Target SconC: MSSSGPKVIIISSDEEKFPVDQQIAEKSILIKNMINDLNPDGLQEDFEIPTPNVRASVLSKVLEWCEHHRNTQFPEDEDDDIKKSVPVEEWDRSFLKVDQEMLYEIILAANYLNIKPLLESGCKMVAEMIKSKSPEELRRTNSVVRWLSR

Starting minibinder: SREENYQLLPEFFDEGMERALEQMDRAPDESSKKYPRVPARQLRTVFKKLVKFLKEEADDEEDKEFLEELEEEAEEIFEAFIEMIEAELNQ

A model of the two together, with the target as the first chain:
């Protein structure tokens, strides 16, 4: 209860509630647009936003990232066709050192929520894993490639 | 071989496809059932971005050509997958 002002209450697909400051929630462009569309005069009270495609454990990780970056400025509306990308920052790299299952879910959640810098950082982590620079990750992968062979 | 150098890419694809199918099968109700194609379209977008970054890091032209061929094959699979999901929604 030490936070000032109304909270955005983000509800996971398994119905867990995550109250966060509006600044943190608006790292998601999807949520930012919902807030602005339904509260044109600004938030006057707590506002609930369901995220039916994101389960609680994944949402918790995503909001942790948003909290860490609450004061970080990211380029807006950058063209996705820009070829040169920047390396993943050190904190983000450590944050994304999770098992492969969770990394996939974070990436999908970031895309759904339209959190472009998190999506790009996640995809870069996967690209680095794939480029054979980590033998441990290659050895863990006994992939069942049934979808490509169907 | 190049396939060994990029073998995690098929696994990432398989994992994403399996999760999209699980969301369709386990969808409790309205929002999840009405949006089963969202995970599939999200996966397609993520896969394209991943291949873009892999091309940026590729060391030679043969790797880039392999990635372009893989991307083309994956696009056909995504189209079929999305069509399958959309057909189930209309039934």
């Amino acid at each position: 209860m030490s936070s000032s002002g109304p909270k955005v209450i983000i509800i996971s697909s398994d119905e867990e509630k995550f109250p966060v400051d509006q600044q943190i929630a608006e790292k998601s462009i999807l949520i930012k647009n919902m807030i602005n569309d339904l509260n044109p005069d600004g938030l006057q009270e707590d506002f609930e936003i369901p995220t039916p495609n994101v389960r609680a454990s994944v949402l918790s990780k995503v909001l942790e990232w948003c909290e860490h970056h609450r004061n970080t400025q990211f380029p807006e509306d950058e063209d996705d066709d820009i070829k040169k990308s920047v390396p993943v920052e050190e904190w983000d790299r450590s944050f994304l050192k999770v098992d492969q299952e969770m990394l996939y879910e974070i990436i999908l959640a970031a895309n759904y929520l339209n959190i472009k810098p998190l999506l790009e950082s996640g995809c870069k982590m996967v690209a680095e894993m794939i480029k054979s620079k980590s033998p441990e990750e290659l050895r863990r992968t006994n992939s069942v490639v049934r979808w490509l062979s169907r | 071989s190049r396939e060994e150098n990029y073998q995690l890419l098929p696994e990432f694809f398989d994992e994403g496809m399996e999760r999209a199918l699980e969301q369709m099968d386990r969808a409790p109700d309205e929002s999840s059932k009405k949006y089963p194609r969202v995970p599939a379209r999200q996966l397609r977008t993520v896969f394209k971005k991943l291949v873009k970054f892999l091309k940026e890091e590729a060391d030679d032209e043969e790797d880039k050509e392999f990635l372009e061929e893989l991307e083309e094959e994956a696009e056909e699979i995504f189209e079929a997958f999305i069509e399958m999901i959309e057909a189930e929604l209309n039934q």

Every structure and outcome below was predicted by computation, and none was measured.

## Mutant 1: L8Y, K49T

With L8Y in helix 1 and K49T in helix 2, the binder ranked higher than the starting design, which could not be placed reliably on the target. Binder Tyr8 hydrogen-bonded to target Gln100 and lay against Gln100, Val126 and Ile130, while binder Thr49 met target Cys123. A larger ring and the removal of a charge could each suit this mostly nonpolar surface, but their effects were not separated. Both substitutions were kept.

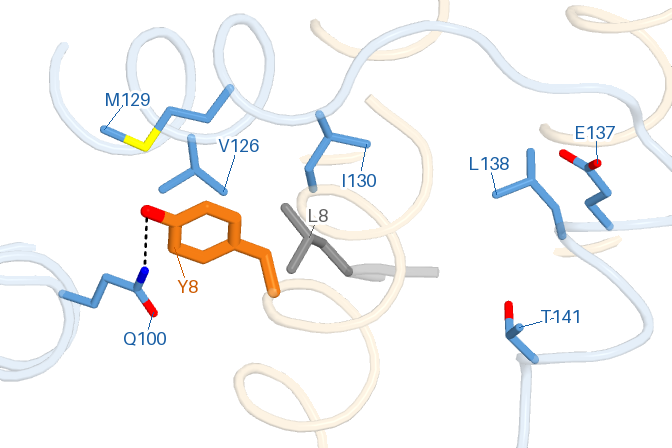
L8Y, with the old side chain gray, the new one orange and target residues, including Gln100, Val126 and Ile130, blue. Only one of the repeated predictions is pictured each time, with dashes for its possible hydrogen bonds; the description keeps to bonds found in a majority of the models.

## Mutant 2: S31T

S31T in helix 2 left the ranking about level with the best design so far. Binder Ser31 had no lasting partner, whereas Thr31 rested against target Pro52. This small contact apparently added little, and serine stayed.

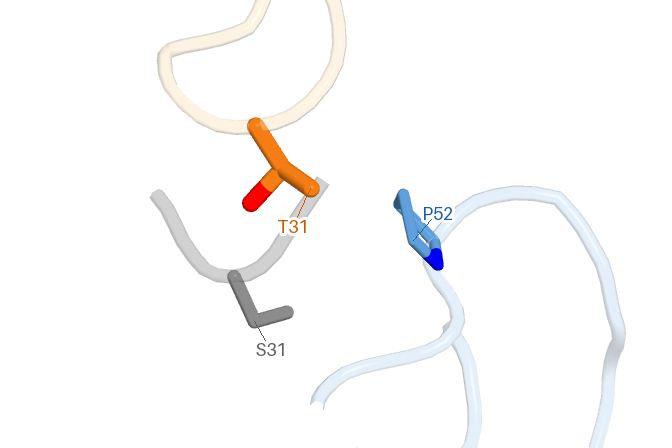
S31T beside target Pro52, with the old binder overlaid on the new pose.

## Mutant 3: N5E

The helix 1 substitution N5E was expected to leave affinity essentially unchanged. Binder Asn5 had grazed target Ile130, and Glu5 only brushed Met129 and Ile130. The new charge formed no salt bridge, and the substitution was dropped.

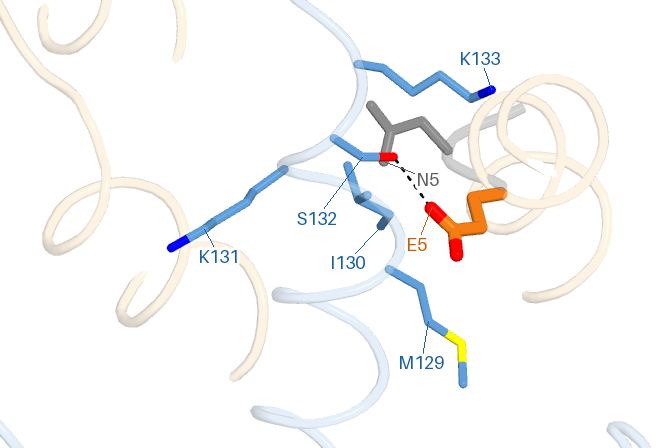
N5E near target Met129, Ile130 and Lys133.

## Mutant 4: N5L, Y6H, K52G

Combining N5L and Y6H in helix 1 with K52G in helix 2 was predicted to impair binding, and the binder no longer docked convincingly. Binder Asn5 had only skimmed the target and Tyr6 had no stable contact, but Lys52 had touched target Asp80 and formed a salt bridge with Glu120. Losing that charge pair to glycine, which also tends to loosen helices, was a plausible cause, though it was not isolated. None of the three was kept.

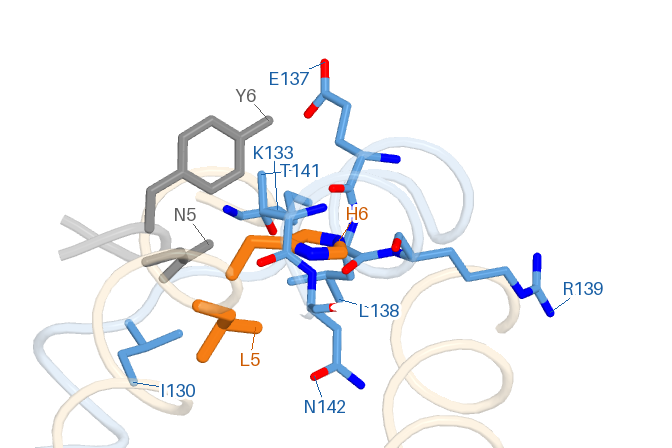
N5L and Y6H overlaid on the earlier pose, near target Ile130, Leu138 and Arg139.

## Mutant 5: Y8F

Y8F in helix 1 made no appreciable difference to the ranking. Binder Phe8 lost the hydrogen bond to target Gln100 but retained the packing and added Met129. Elsewhere, binder Asp14 reached target Ser143, and binder Phe81 reached target Leu148. The hydroxyl seemed dispensable, or the new contacts made up for it. Tyr8 remained.

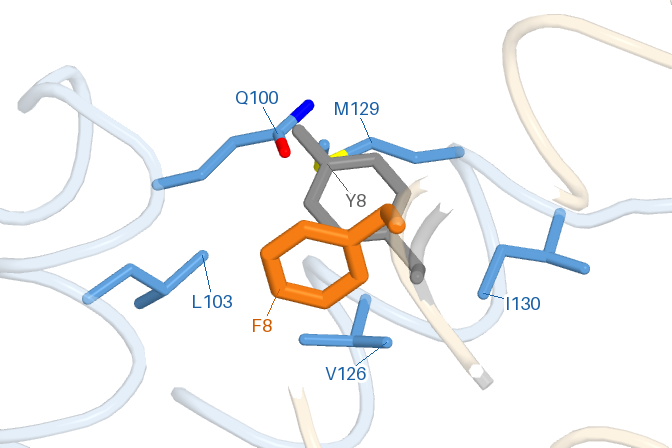
Y8F among target Gln100, Val126, Met129 and Ile130.

## Mutant 6: E15K, M17R, F66Y

After E15K and M17R in helix 1 and F66Y in helix 3, the modelled interaction was about as strong as before. The binder shifted, and its Glu15 contact with target Tyr104 gave way to a faint one between Lys15 and target Glu101. Two previously unengaged binder positions joined in: Arg17 lay on target Trp147, close to the like charge of Arg150, and Tyr66 packed against target Pro135, Leu138 and Arg139, hydrogen-bonding to the backbone there. Gains and losses may have cancelled, and the set was not adopted.

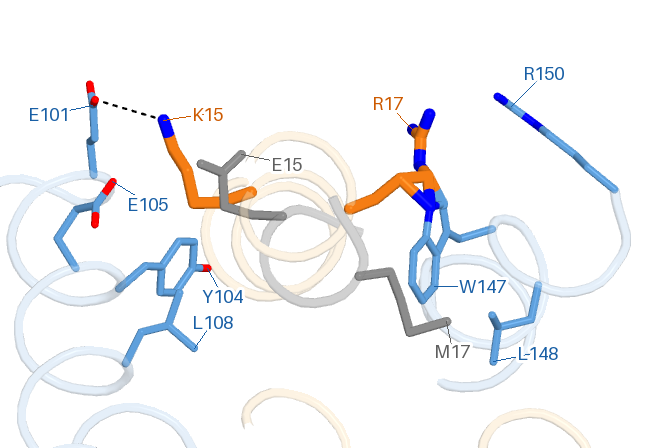
E15K and M17R with target Glu101, Tyr104, Trp147 and Arg150.

## Mutant 7: P39L

P39L in helix 2 improved the modelled interface and was carried forward. Binder Pro39 had made no consistent contact, and Leu39 just reached target Leu108. The binder also moved, and its Gln42 gained a hydrogen bond to the backbone of that leucine. Relieving the helix of a proline may have mattered more than the light new contact.

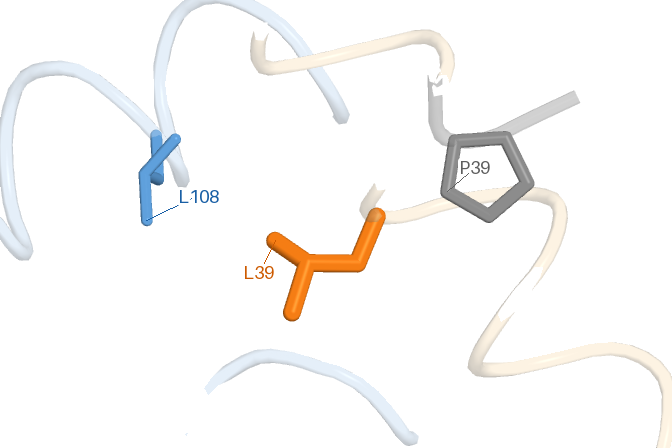
P39L next to target Leu108.

## Mutant 8: Y8P, L50D

Y8P in helix 1 together with L50D in helix 2 was expected to reduce affinity greatly, and no reliable binding mode remained. Binder Tyr8 had engaged target Gln100 through packing and a backbone hydrogen bond, and binder Leu50 had covered target Val126 and Ala127. Proline could have distorted helix 1, and aspartate would have brought a charge to a nonpolar patch. Either might explain the result, and both were discarded.

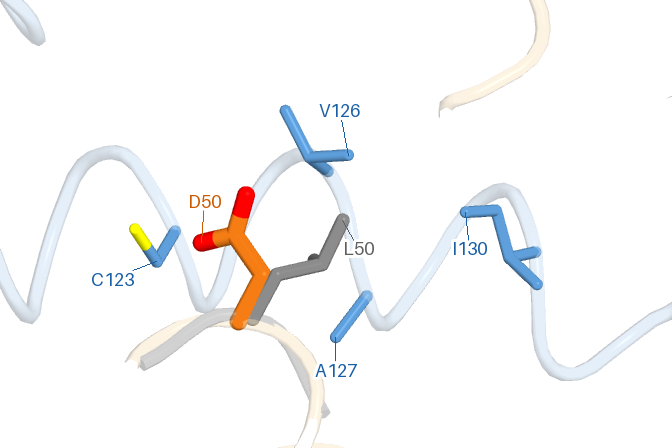
L50D overlaid on the earlier pose, facing target Cys123, Val126, Ala127 and Ile130.

## Mutant 9: L54N

The helix 2 mutant L54N ranked far lower than the best design so far. Binder Leu54 had sat against target Ala127 and Ile130, and with asparagine the placement of the whole binder became uncertain. The two side chains are similar in size, which suggested that this patch needed a hydrophobic partner. Leu54 was retained.

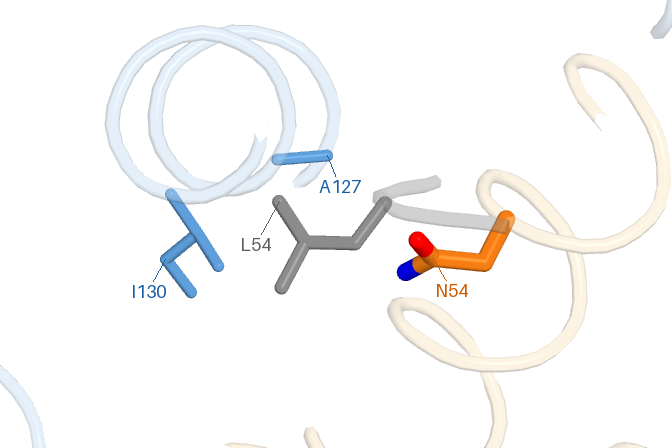
L54N with target Ala127 and Ile130.

## Mutant 10: L39V

The modelled interaction got weaker with L39V in helix 2. Binder Val39 lost the light touch on target Leu108, although in the altered pose binder Gln42 gained a backbone hydrogen bond to target Asn111. Valine's shorter reach and lower helix propensity may both have contributed. Leucine stayed.

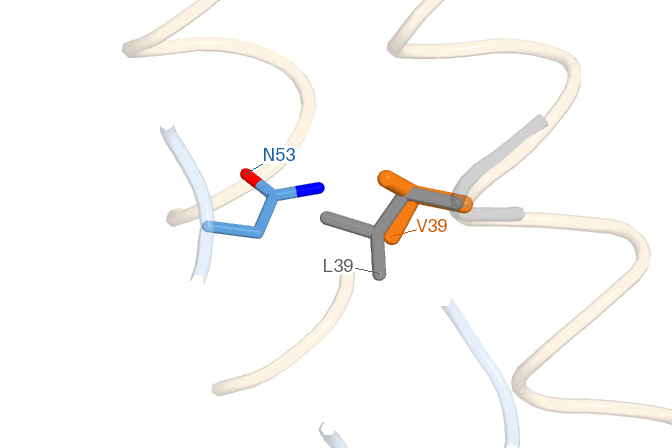
L39V near target Asn53, with the old binder overlaid on the new pose.

## Mutant 11: L50I

L50I in helix 2 was predicted to improve binding. The pose adjusted, and binder Ile50 kept leucine's contacts with target Val126 and Ala127 while adding Cys123. Branching closer to the backbone probably fitted this nonpolar stretch of target helix more snugly. This became the best design so far.

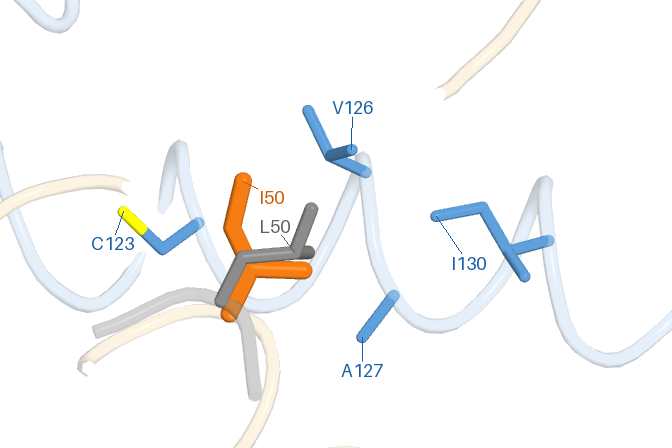
L50I against target Cys123, Val126, Ala127 and Ile130.

## Mutant 12: F53R

With F53R in helix 2, the modelled interface deteriorated sharply. Binder Phe53 had nestled among target Ser85, Glu120, Cys123 and Lys124. Arg53 touched Ile82 and formed a salt bridge with Glu120, but the binder moved and its Glu56 lost its hydrogen bonds to target Ser85. A charge pair apparently could not replace the ring's packing, so Phe53 was kept.

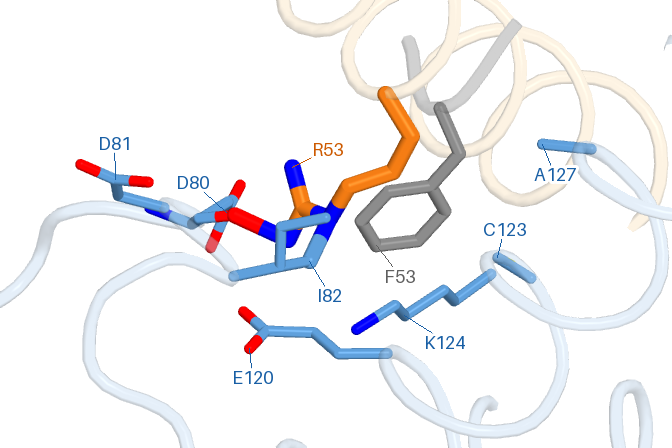
F53R with target Ile82, Glu120, Cys123 and Lys124.

## Mutant 13: N5K

N5K in helix 1 ranked lower and was set aside. Binder Asn5 by now lay loosely against target Lys133, Ser134 and Leu138, whereas Lys5 only grazed Ile130. As the binder shifted, its Leu54 lost contact with target Ile130. That loss may have been the real cost, perhaps triggered by placing a positive charge near target Lys133.

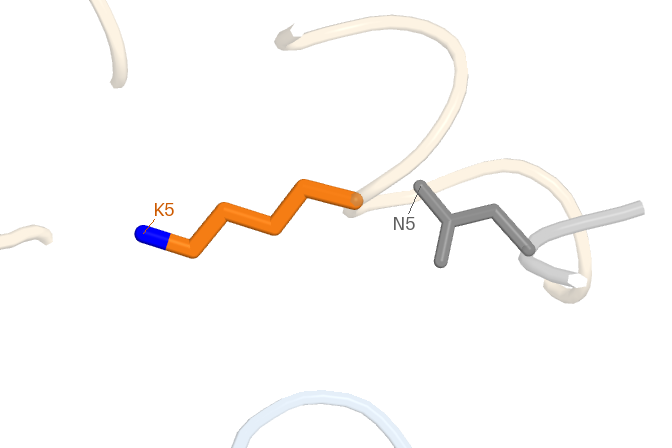
N5K, with the old binder overlaid on the new pose and no target residue near enough to draw.

## Mutant 14: F12L

F12L in helix 1 was expected to enhance affinity and was adopted. Binder Phe12 had contacted target Tyr104 and Val126, while Leu12 met Trp147 in a rearranged pose. Binder Glu4 and Asn5 gained packing against target Pro135, as did binder Tyr8 against target Arg139. In exchange, binder Gly16, Arg19 and Leu39 lost their respective links to target Tyr104, Glu105 and Leu108. The smaller side chain may have let helix 1 settle along the target's C-terminal region.

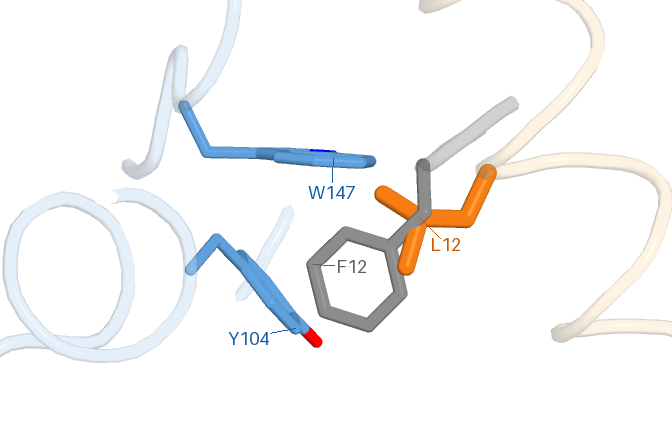
F12L with target Tyr104 and Trp147, the old binder overlaid on the new pose.

## Mutant 15: R19E

Predicted binding hardly changed with the charge reversal R19E in helix 1. Binder Glu19 leaned on target Leu148 and Ser149 just as arginine had, suggesting that charge mattered little there in this pose. The best design so far kept Arg19.

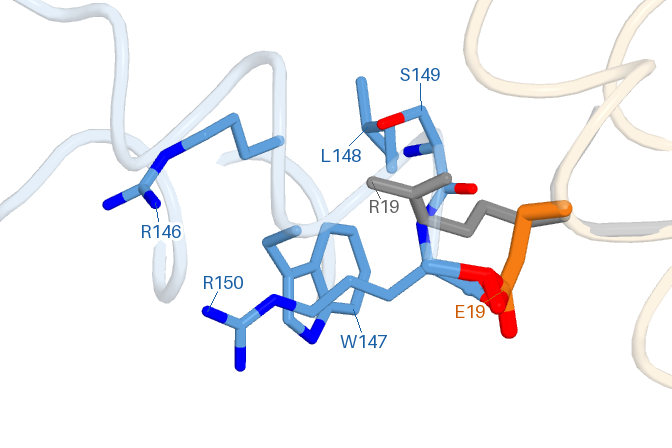
R19E beside target Arg146, Leu148 and Ser149.

## Mutant 16: G16A, R19E, K64L

G16A and R19E in helix 1, with K64L in helix 3, made the modelled interaction stronger, and all three were kept. Binder Gly16 had scarcely reached target Leu148, whereas Ala16 packed against Trp147. Binder Glu19 traded arginine's contacts for a salt bridge with target Arg146 and a hydrogen bond to the Trp147 backbone. Neither residue at binder position 64 engaged the target. Binder Leu39 regained target Leu108, while binder Tyr35 lost target Pro52. Since R19E alone had been neutral, alanine may have steadied the helix and positioned the glutamate, though a contribution from K64L could not be excluded.

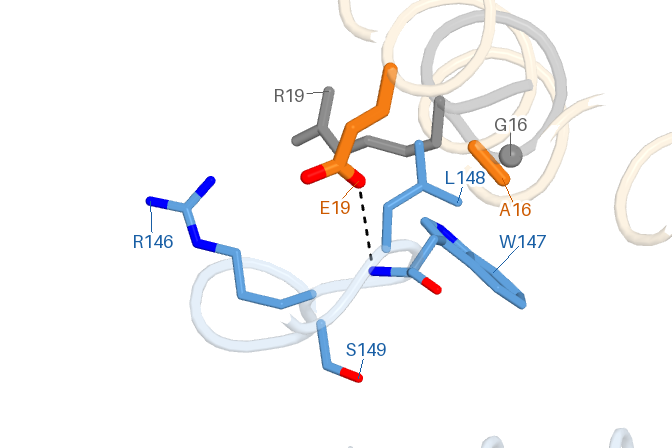
G16A and R19E with target Arg146, Trp147 and Leu148.

## Final design

Mutant 16 was the best overall and ranked far higher than the start. It carried L8Y, F12L, G16A, R19E, P39L, K49T, L50I and K64L, and its interface was predicted with confidence.

Final sequence: SREENYQYLPELFDEAMEEALEQMDRAPDESSKKYPRVLARQLRTVFKTIVKFLKEEADDEEDLEFLEELEEEAEEIFEAFIEMIEAELNQ

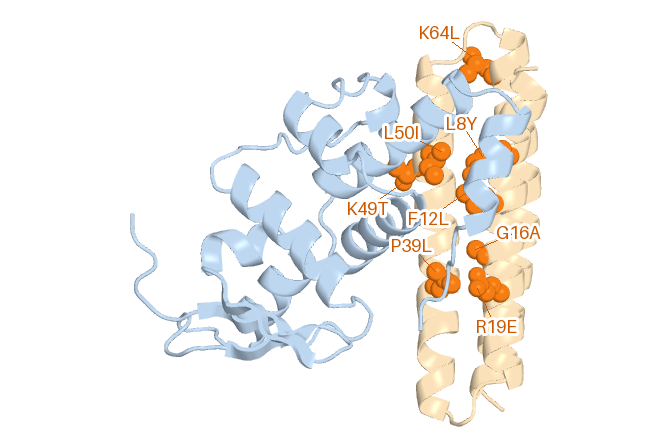
The final complex, with the target pale blue, the binder pale orange and side chains that differ from the start as orange spheres.

## What the predictions favored

In binder helix 2, the predictions favored hydrophobic side chains facing the target helix that bears Cys123, Val126, Ala127 and Ile130: isoleucine at 50, phenylalanine at 53 and leucine at 54, with Thr49 alongside. Leucine at 39 was preferred to proline or valine. Polar contacts bordered this core, joining binder Lys52 to target Glu120 and binder Glu56 to target Ser85.

In binder helix 1, they favored an aromatic ring at 8 near target Ile130, compact nonpolar residues at 12 and 16 against target Trp147 and, in that setting, glutamate at 19 opposite target Arg146. Of these, only Leu12 was an improvement on its own.

They disfavored polar or charged replacements in the binder's hydrophobic patch, even one that formed a salt bridge, and lysine at 5. Proline at 8, aspartate at 50 and glycine at 52 also looked worth avoiding, although each was tried only in combination.